# Editing a nanobody against a chemoreceptor zinc-binding domain

The target is a chemoreceptor zinc-binding domain-containing protein from Roseicella aquatilis.

Target sequence: MTGFPRVPSRIVNCGAVRMSEFLNSAISAHLSWKGQLRRAMESPTSLNVAEAESDCLCSLGKWLQGTKGKERDSSEFKSLVASHATFHKAAGRVARLIQAGKQQEATAALEGGEFATASKETVKAIMALKTKLAAA

Starting nanobody, numbered sequentially along the chain: QVQLVEYGGGSVQAGGYLRLSCVASGSDFFLLDAGWYRQAPGKERELVASIDFLDKTKYADSVKGRFTISRDNAKNTVYLQMNSLKPEDTAVYYCAAEIYLGGTKTYWGQGTQVTVSS

Here is the predicted structure of the unmutated complex.
């Protein structure tokens, strides 16, 4: 076999399939933040505050910053940029409380509605963008 | 389209255990919040346990310490582990889930019978 697997017979959407896999990975990565922050409460030295609070250091954030062209004009893309930034602000708030040793406040922020809402809105925005790109 | 299907119901003696599964199937959806409800004959449907999309759980007082709700997002499955079963747990158990598919909507399973005999 001289090459890697051939493109599936439904080649018209090949780029959309790979983007769909990237966006699914972005969902999983962002869902993992609650667990990462909870573990950091037990071992604060494991915490990457810069990554938690910054909407441009994770893979999704880098992709959003690097995306050019007309995709940036869609309401789905703009909504994802906004919800993702809000999520990292909420994650950053929890991370800073952990770093400051404020365990009760960090727990309240992590288990509070603001963090859960930001997470849910980011996942919904990723799903909306995924659907839009699959239809293109 | 999304479907919820419950598995794991059946008959057990008091003190026994059962594990219920609720499997969501379809394309391009995301399972958000979920819960288990039950309805005994002649009674209104009641919430047994809920799990939000980030694994925060709530339980009815009657099942705290005996039942555990959990989820596996990779399998789109919600579980209810039911330990120390009592005859009063006898009911039809329903899975309900808030699901995103181009919008957010609540879906219900058809229910599975749990019978606990003395």
């Amino acid at each position: 076999m001289t090459g890697f697997p051939r493109v599936p017979s439904r080649i018209v959407n090949c780029g959309a399939v790979r983007m769909s896999e990237f966006l699914n990975s972005a969902i999983s990565a962002h869902l993992s933040w609650k667990g990462q922050l909870r573990r950091a409460m037990e071992s604060p030295t494991s915490l990457n505050v810069a990554e938690a609070e910054s909407d441009c250091l994770c893979s999704l954030g880098k992709w959003l910053q690097g995306t050019k062209g007309k995709e940036r004009d869609s309401s789905e893309f703009k909504s994802l940029v906004a919800s993702h930034a809000t999520f990292h602000k909420a994650a950053g708030r929890v991370a800073r409380l952990i770093q400051a040793g404020k365990q009760q406040e960090a727990t309240a922020a992590l288990e509070g509605g603001e963090f859960a809402t930001a997470s849910k809105e980011t996942v919904k925005a990723i799903m909306a963008l995924k659907t839009k790109l699959a239809a293109a | 389209q999304v479907q919820l299907v419950e598995y794991g119901g059946g008959s057990v003696q008091a003190g026994g255990y059962l594990r219920l599964s609720c499997v969501a199937s379809g394309s391009d959806f995301f399972l958000l919040d979920a819960g288990w409800y039950r309805q005994a004959p002649g009674k209104e449907r009641e919430l047994v346990a809920s799990i939000d999309f980030l694994d925060k759980t709530k339980y009815a007082d009657s099942v705290k310490g005996r039942f555990t709700i959990s989820r596996d997002n990779a399998k789109n499955t919600v579980y209810l582990q039911m330990n120390s079963l009592k005859p009063e747990d006898t009911a039809v158990y329903y899975c309900a889930a808030e699901i995103y598919l181009g919008g957010t909507k609540t879906y219900w399973g058809q229910g599975t019978q749990v019978t606990v005999s003395s």

Every structure and binding effect described here is predicted by computation, not measured.

## Step 1: D28->L/L32->M/K105->S

Which binds more tightly, the D28->L/L32->M/K105->S variant or our first template, the starting nanobody?

Prediction: The template, by far. In its CDR1, D28 only grazes target M127 and L32 grazes target K120 and K124, while K105 in CDR3 has no lasting contact. The variant has no reliable pose, which such light contacts do not explain. We keep the template.

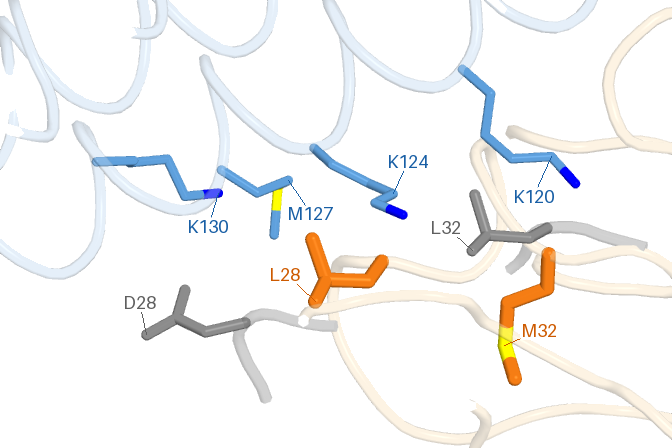
D28->L/L32->M overlaid on the template's pose near target K120, K124, M127 and K130, with old side chains gray, new ones orange and target residues blue. Only one of the repeated predictions is pictured each time, with dashes for its possible hydrogen bonds; the description keeps to bonds found in a majority of the models.

## Step 2: L32->M/F53->L

Is the L32->M/F53->L variant worse at binding than the template?

Prediction: Yes, far worse, so it is dropped. Binder L32 is only lightly engaged, but F53 in CDR2 lies against target L31, S119, K120 and V123. Both replacements stay hydrophobic, yet the variant cannot be placed with confidence, and we cannot blame either edit alone.

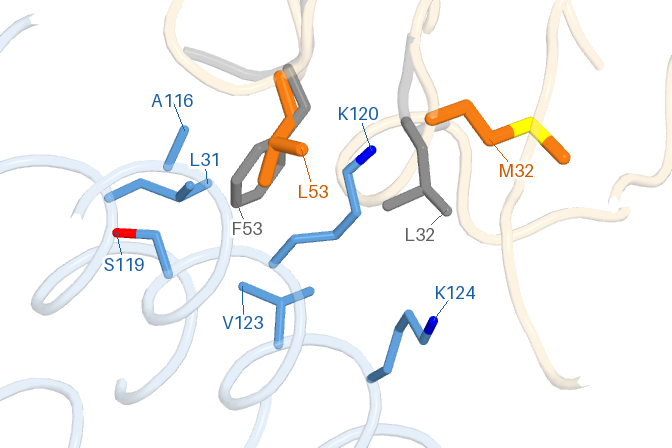
L32->M/F53->L overlaid on the template's pose beside target L31, K120, V123 and K124.

## Step 3: F53->W/L54->K/Y100->V

Is binding lost with F53->W/L54->K/Y100->V?

Prediction: Yes, it declines sharply, and the template stays. Binder L54 rests on target K34, F115, A116 and S119, with a backbone hydrogen bond to K34. A lysine here may be repelled by that target lysine. The other edits enlarge binder F53 and remove the Y100 ring from target K124 and M127. No dependable pose remains.

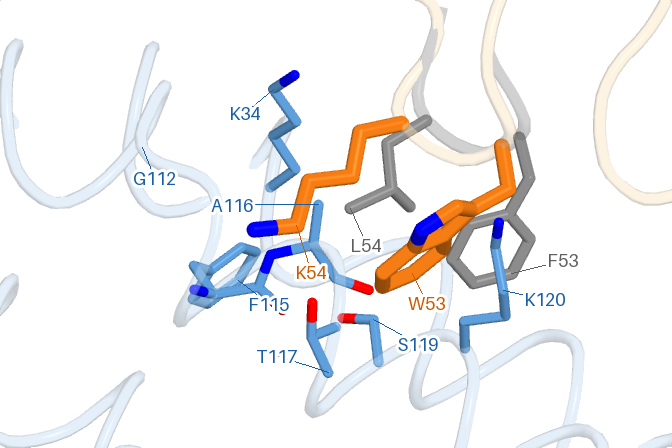
F53->W/L54->K overlaid on the template's pose near target K34, F115, A116 and K120.

## Step 4: F30->Y/L54->F/T104->F

Compare F30->Y/L54->F/T104->F with the template: which holds the target more tightly?

Prediction: The template, by a wide margin, so we keep it. Binder F30 sits on a nonpolar patch of target I27, L31, V123 and M127, where a hydroxyl may be costly to bury. New rings could also cause crowding at binder L54 or at T104, which skims target K124. The variant's placement is too uncertain to tell.

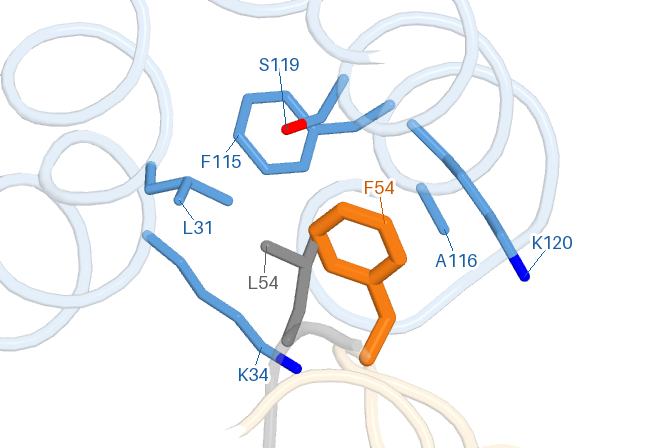
L54->F among target K34, F115, A116 and S119.

## Step 5: F53->L/G102->R/T104->L

Does F53->L/G102->R/T104->L bind worse than the template?

Prediction: No, it binds better and becomes the template. Binder L53 keeps target L31, K120 and V123 while giving up S119, so an aromatic ring is not essential there. In CDR3, R102 brushes target T131, which glycine did not, and L104 has no steady partner.

Elsewhere, binder L32 settles onto target K120, Y100 trades target K124 for A128, and L54 loses its hydrogen bond. Since F53->L also appears in step 2, its companions evidently matter.

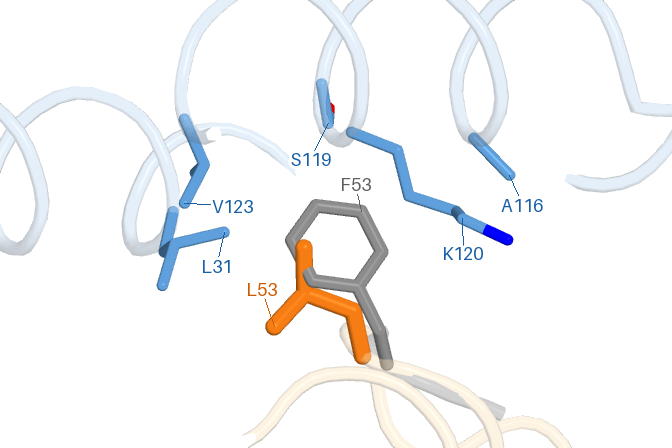
F53->L beside target L31, S119, K120 and V123.

## Step 6: F29->V/F30->D/D33->E

Does F29->V/F30->D/D33->E cost us binding?

Prediction: Yes, a great deal, and we discard it. Binder F29 only grazes target M127, but F30 covers target I27, V123 and M127, probably a poor home for a carboxylate. Lengthening binder D33 may also strain its salt bridge to target K120. No convincing pose emerges.

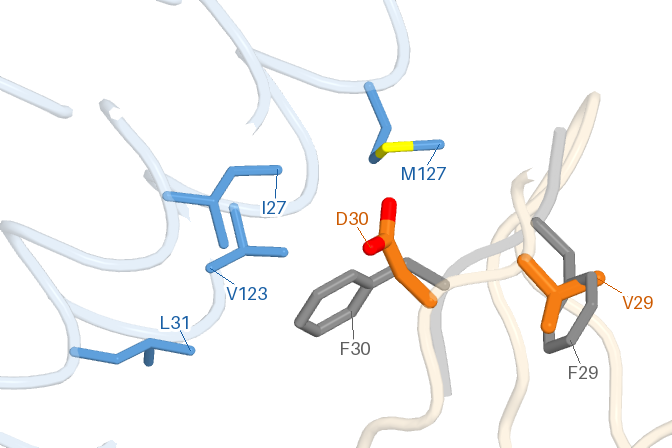
F29->V/F30->D overlaid on the template's pose near target I27, L31, V123 and M127.

## Step 7: L32->F/A34->M/L101->T

Which is the tighter binder, L32->F/A34->M/L101->T or the template?

Prediction: The template, easily, and it stays. Of these three binder residues, only L32 has steady contacts, lying along target K120 and K124. A rigid ring may fit poorly between those lysines, although without a trustworthy pose we cannot exclude indirect effects from the other edits.

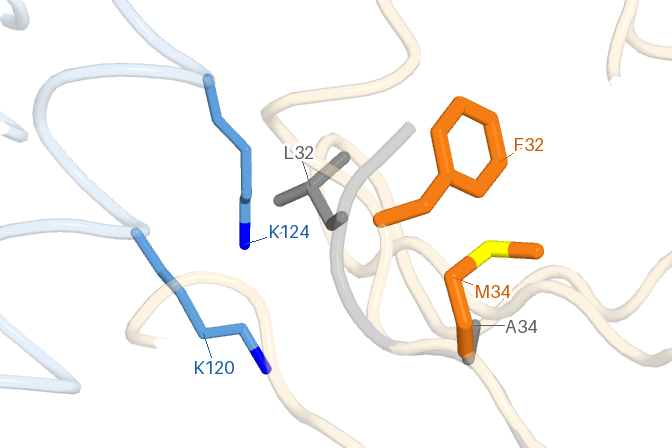
L32->F/A34->M overlaid on the template's pose near target K120 and K124.

## Step 8: L32->D/E98->G/R102->S

Is L32->D/E98->G/R102->S a weaker binder than the template?

Prediction: Yes, much weaker, so it is set aside. An aspartate near target K120 and K124 might look attractive, but it sacrifices the nonpolar packing of binder L32. The variant also removes the salt bridge from binder E98 to target K120 and the arginine brushing target T131, and it finds no clear pose.

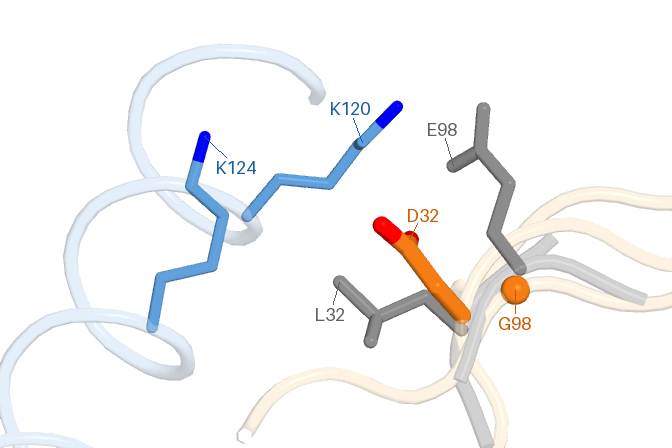
L32->D/E98->G overlaid on the template's pose beside target K120 and K124.

## Step 9: D33->N/L54->F/Y100->S

Is binding lost with D33->N/L54->F/Y100->S?

Prediction: Yes, it falls steeply, and the template stands. Asparagine lacks the charge that pairs binder D33 with target K120, and serine is probably too small to replace Y100 on target M127 and A128. Phenylalanine again adds bulk beside target F115 and A116. With the pose unresolved, any of these could be responsible.

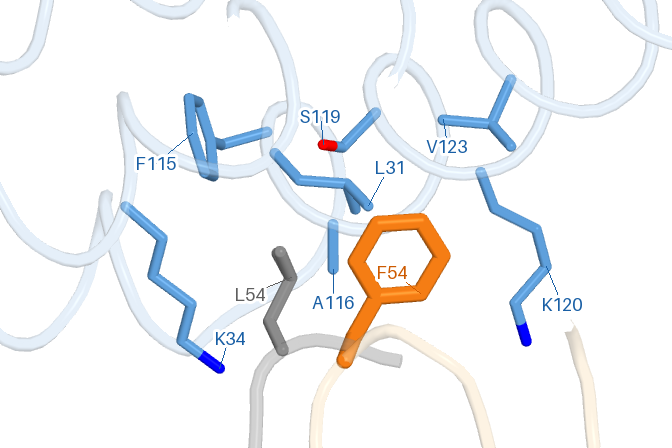
L54->F near target L31, K34, F115, A116 and S119.

## Step 10: F30->L/L32->W/Y100->L

Set F30->L/L32->W/Y100->L beside the template: which binds more tightly?

Prediction: The template, by a long way, and we retain it. Binder F30 and Y100 both press rings against target M127, and leucines would probably cover less of that surface. Tryptophan may be too bulky for the site by target K120 and K124. The variant has no credible pose, suggesting that hydrophobicity alone is not enough.

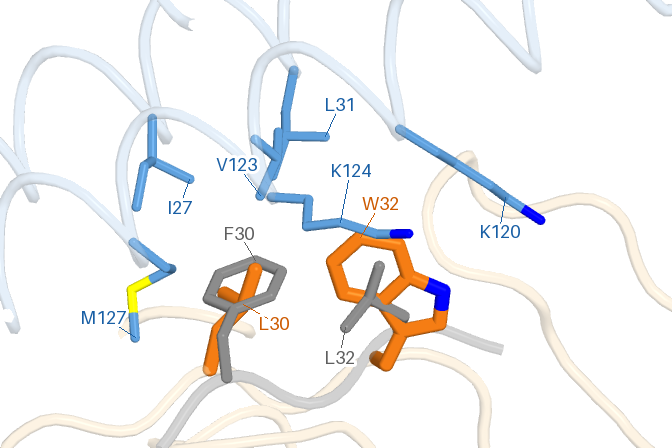
F30->L/L32->W near target I27, K120, V123, K124 and M127.

## Step 11: D28->L/F29->I/L32->M

Is the D28->L/F29->I/L32->M variant worse at binding than the template?

Prediction: No, it is better, and we carry all three edits forward. Where binder D28 only grazed target M127, L28 lies against target K130, T131 and A134. Binder M32 keeps target K120 and K124 and adds V123, perhaps because its flexible chain reaches between the lysines. Binder I29, like F29, merely skims target M127.

The gain comes even though binder E98 loses its salt bridge, while Y100 returns from target A128 to K124. D28->L and L32->M fare badly with different companions in step 1, so context seems to count.

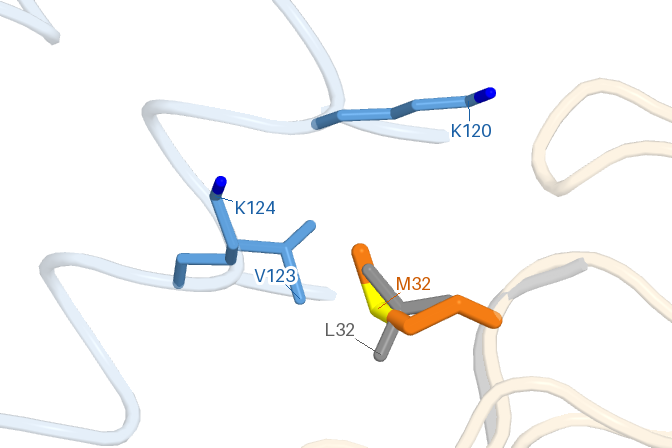
L32->M beside target K120, V123 and K124.

## Step 12: K56->F/Y100->W/R102->Y

Do we lose binding with K56->F/Y100->W/R102->Y?

Prediction: Yes, binding declines, and the template stays. Binder F56 leans on target K34 and E111, which K56 hardly reached. Binder W100 adds target A128 and T131 to K124 and M127, and Y102 takes over the arginine's contact with target T131. However, binder F30 loses target L31. That may contribute, but the added packing leaves the decline largely unexplained.

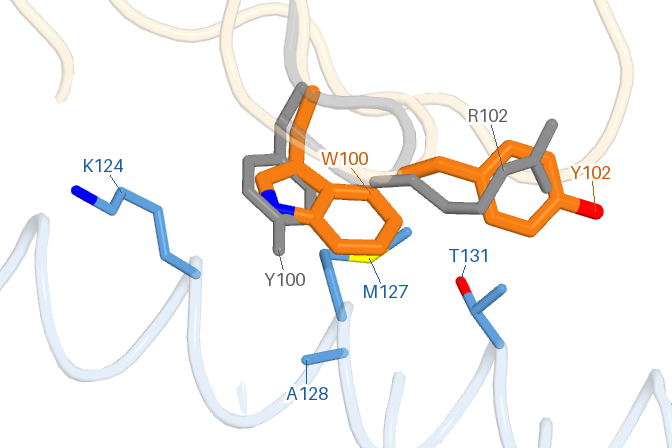
Y100->W/R102->Y against target K124, M127, A128 and T131.

## Step 13: L31->I/L101->W

Which binds more tightly, the template or the nanobody carrying L31->I/L101->W?

Prediction: The variant, which becomes the template. Neither binder position touches the target steadily, before or after, so the effect may come through loop shape. Binder E98 regains its salt bridge with target K120, Y100 moves from target K124 to A128, and R102 stops packing against target T131.

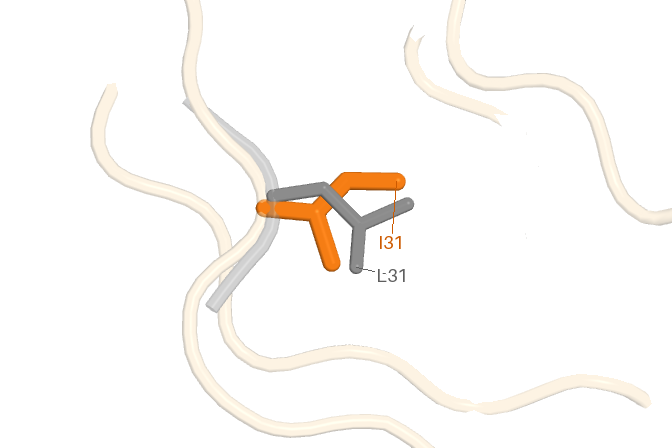
The binder's L31->I edit, with no target residue close enough to draw.

## Step 14: I29->F/M32->F

Does I29->F/M32->F bind worse than the template?

Prediction: Yes, far worse, and we drop it. Binder F32 keeps target K120, V123 and K124 and even adds M127, while F29 loses the isoleucine's faint contact with target M127. Meanwhile, binder L28 lets go of target K130 and A134. The rings may gain local contact at the expense of how CDR1 sits as a whole.

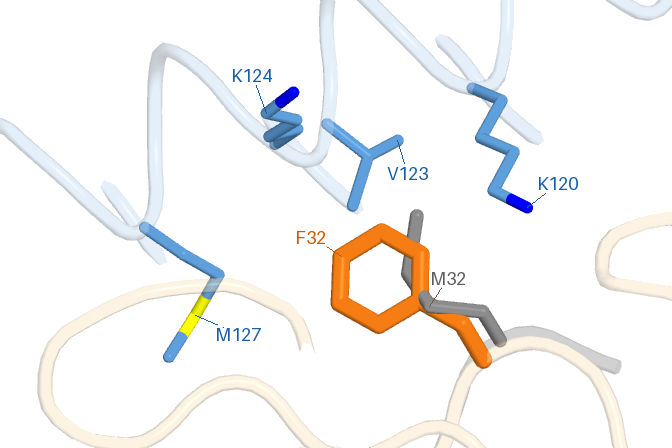
M32->F among target K120, V123, K124 and M127.

## Step 15: L28->M/E98->S

Is binding lost with L28->M/E98->S?

Prediction: Yes, it drops heavily, so the template holds. Binder M28 keeps target K130 but loses T131 and A134, S98 cannot replace the salt bridge to target K120, and the pose shifts. Step 11 improves without that bridge, though with the glutamate still present, so we cannot simply blame the missing bridge.

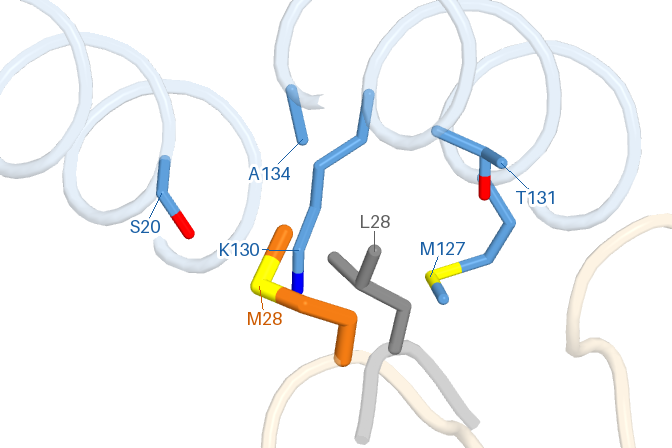
L28->M near target M127, K130, T131 and A134.

## Step 16: M32->E/L54->N

Compare M32->E/L54->N with the template: which binds more tightly?

Prediction: The template, by far, and it remains. Binder M32 lies on target K120, V123 and K124, and L54 on target K34, F115, A116 and S119. The polar replacements leave no reliable pose. Both sites probably favor nonpolar partners despite their lysines, whose long hydrocarbon stems are packing surfaces too.

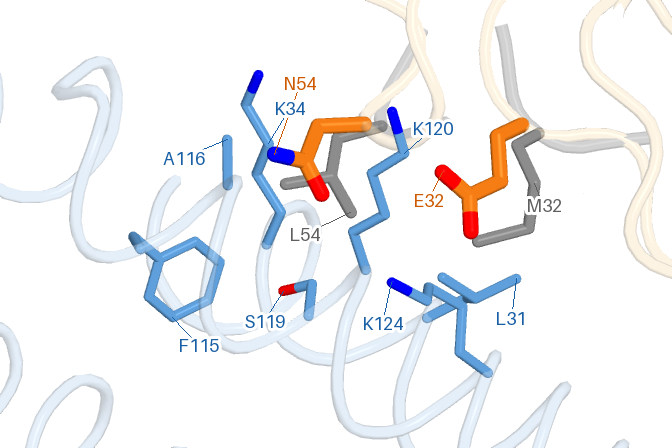
M32->E/L54->N overlaid on the template's pose near target K34, F115, K120 and K124.

## Step 17: M32->V/L54->Q/Y100->F

Is M32->V/L54->Q/Y100->F a poorer binder than the template?

Prediction: Yes, much poorer, and it is discarded. Valine lacks methionine's reach toward target V123, glutamine brings a polar amide beside target F115, and phenylalanine removes the hydroxyl from the ring on target M127 and A128. The variant cannot be placed reliably, and these effects cannot be separated.

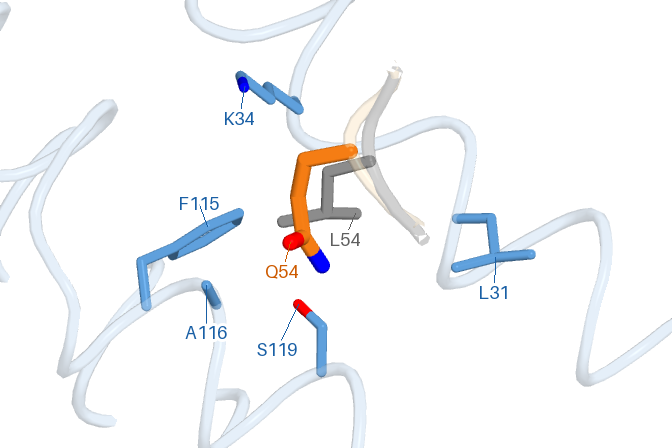
L54->Q overlaid on the template's pose beside target K34, F115, A116 and S119.

## Step 18: F30->R/L53->I

Does binding suffer with F30->R/L53->I?

Prediction: Yes, severely, and we keep the template. Arginine would put a charge on the nonpolar patch of target I27, L31, V123 and M127, the likelier reason that no firm pose appears. Isoleucine's different branching could also upset the fit against target L31, K120 and V123.

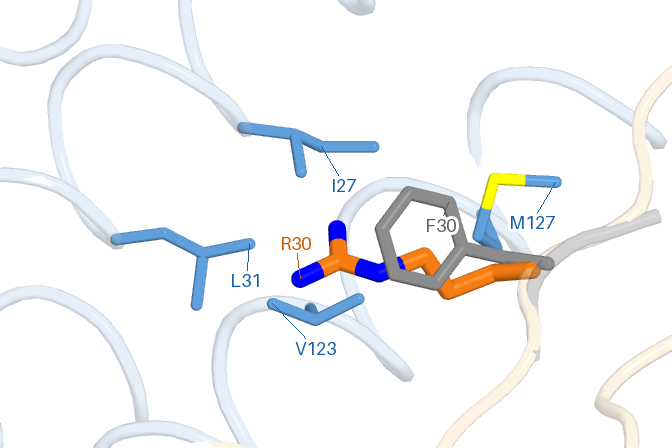
F30->R overlaid on the template's pose near target I27, L31, V123 and M127.

## What does this target want from a binder?

The best design is the template from step 13, predicted to bind far better than the start. It carries D28->L/F29->I/L31->I/L32->M/F53->L/L101->W/G102->R/T104->L.

Final sequence: QVQLVEYGGGSVQAGGYLRLSCVASGSLIFIMDAGWYRQAPGKERELVASIDLLDKTKYADSVKGRFTISRDNAKNTVYLQMNSLKPEDTAVYYCAAEIYWRGLKTYWGQGTQVTVSS

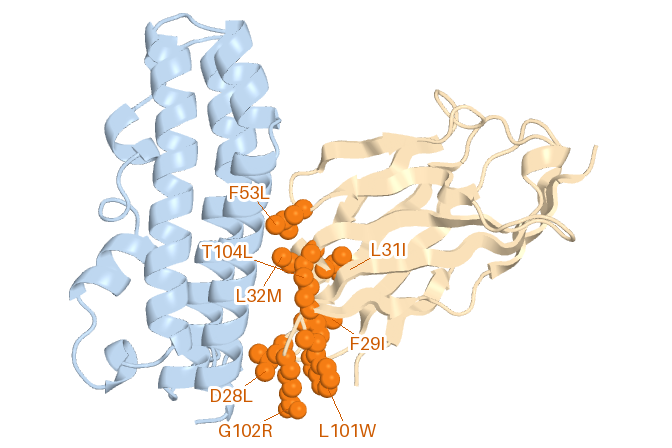
The whole final complex, with the target pale blue, the binder pale orange and side chains that differ from the start as orange spheres.

The predictions favor well-fitted nonpolar side chains along the target's helices. In CDR1, that means leucine at 28 against target K130, T131 and A134, phenylalanine at 30 on target I27, L31, V123 and M127, and flexible methionine at 32 by target K120, V123 and K124. CDR2 supplies leucines at 53, on target L31 and V123, and at 54, beside target F115 and A116. In CDR3, Y100 covers target M127 and A128, and L104 ends up against target K124. The favored charges are binder D33 and E98, both paired with target K120.

The predictions disfavor charged or polar replacements at binder positions 30, 32 and 54, aromatic rings at 32 and 54, and removal of either acid. Every variant replacing binder Y100 also fares worse. Because all these edits come in groups, each preference is an inference, and extra contacts alone do not guarantee tighter predicted binding.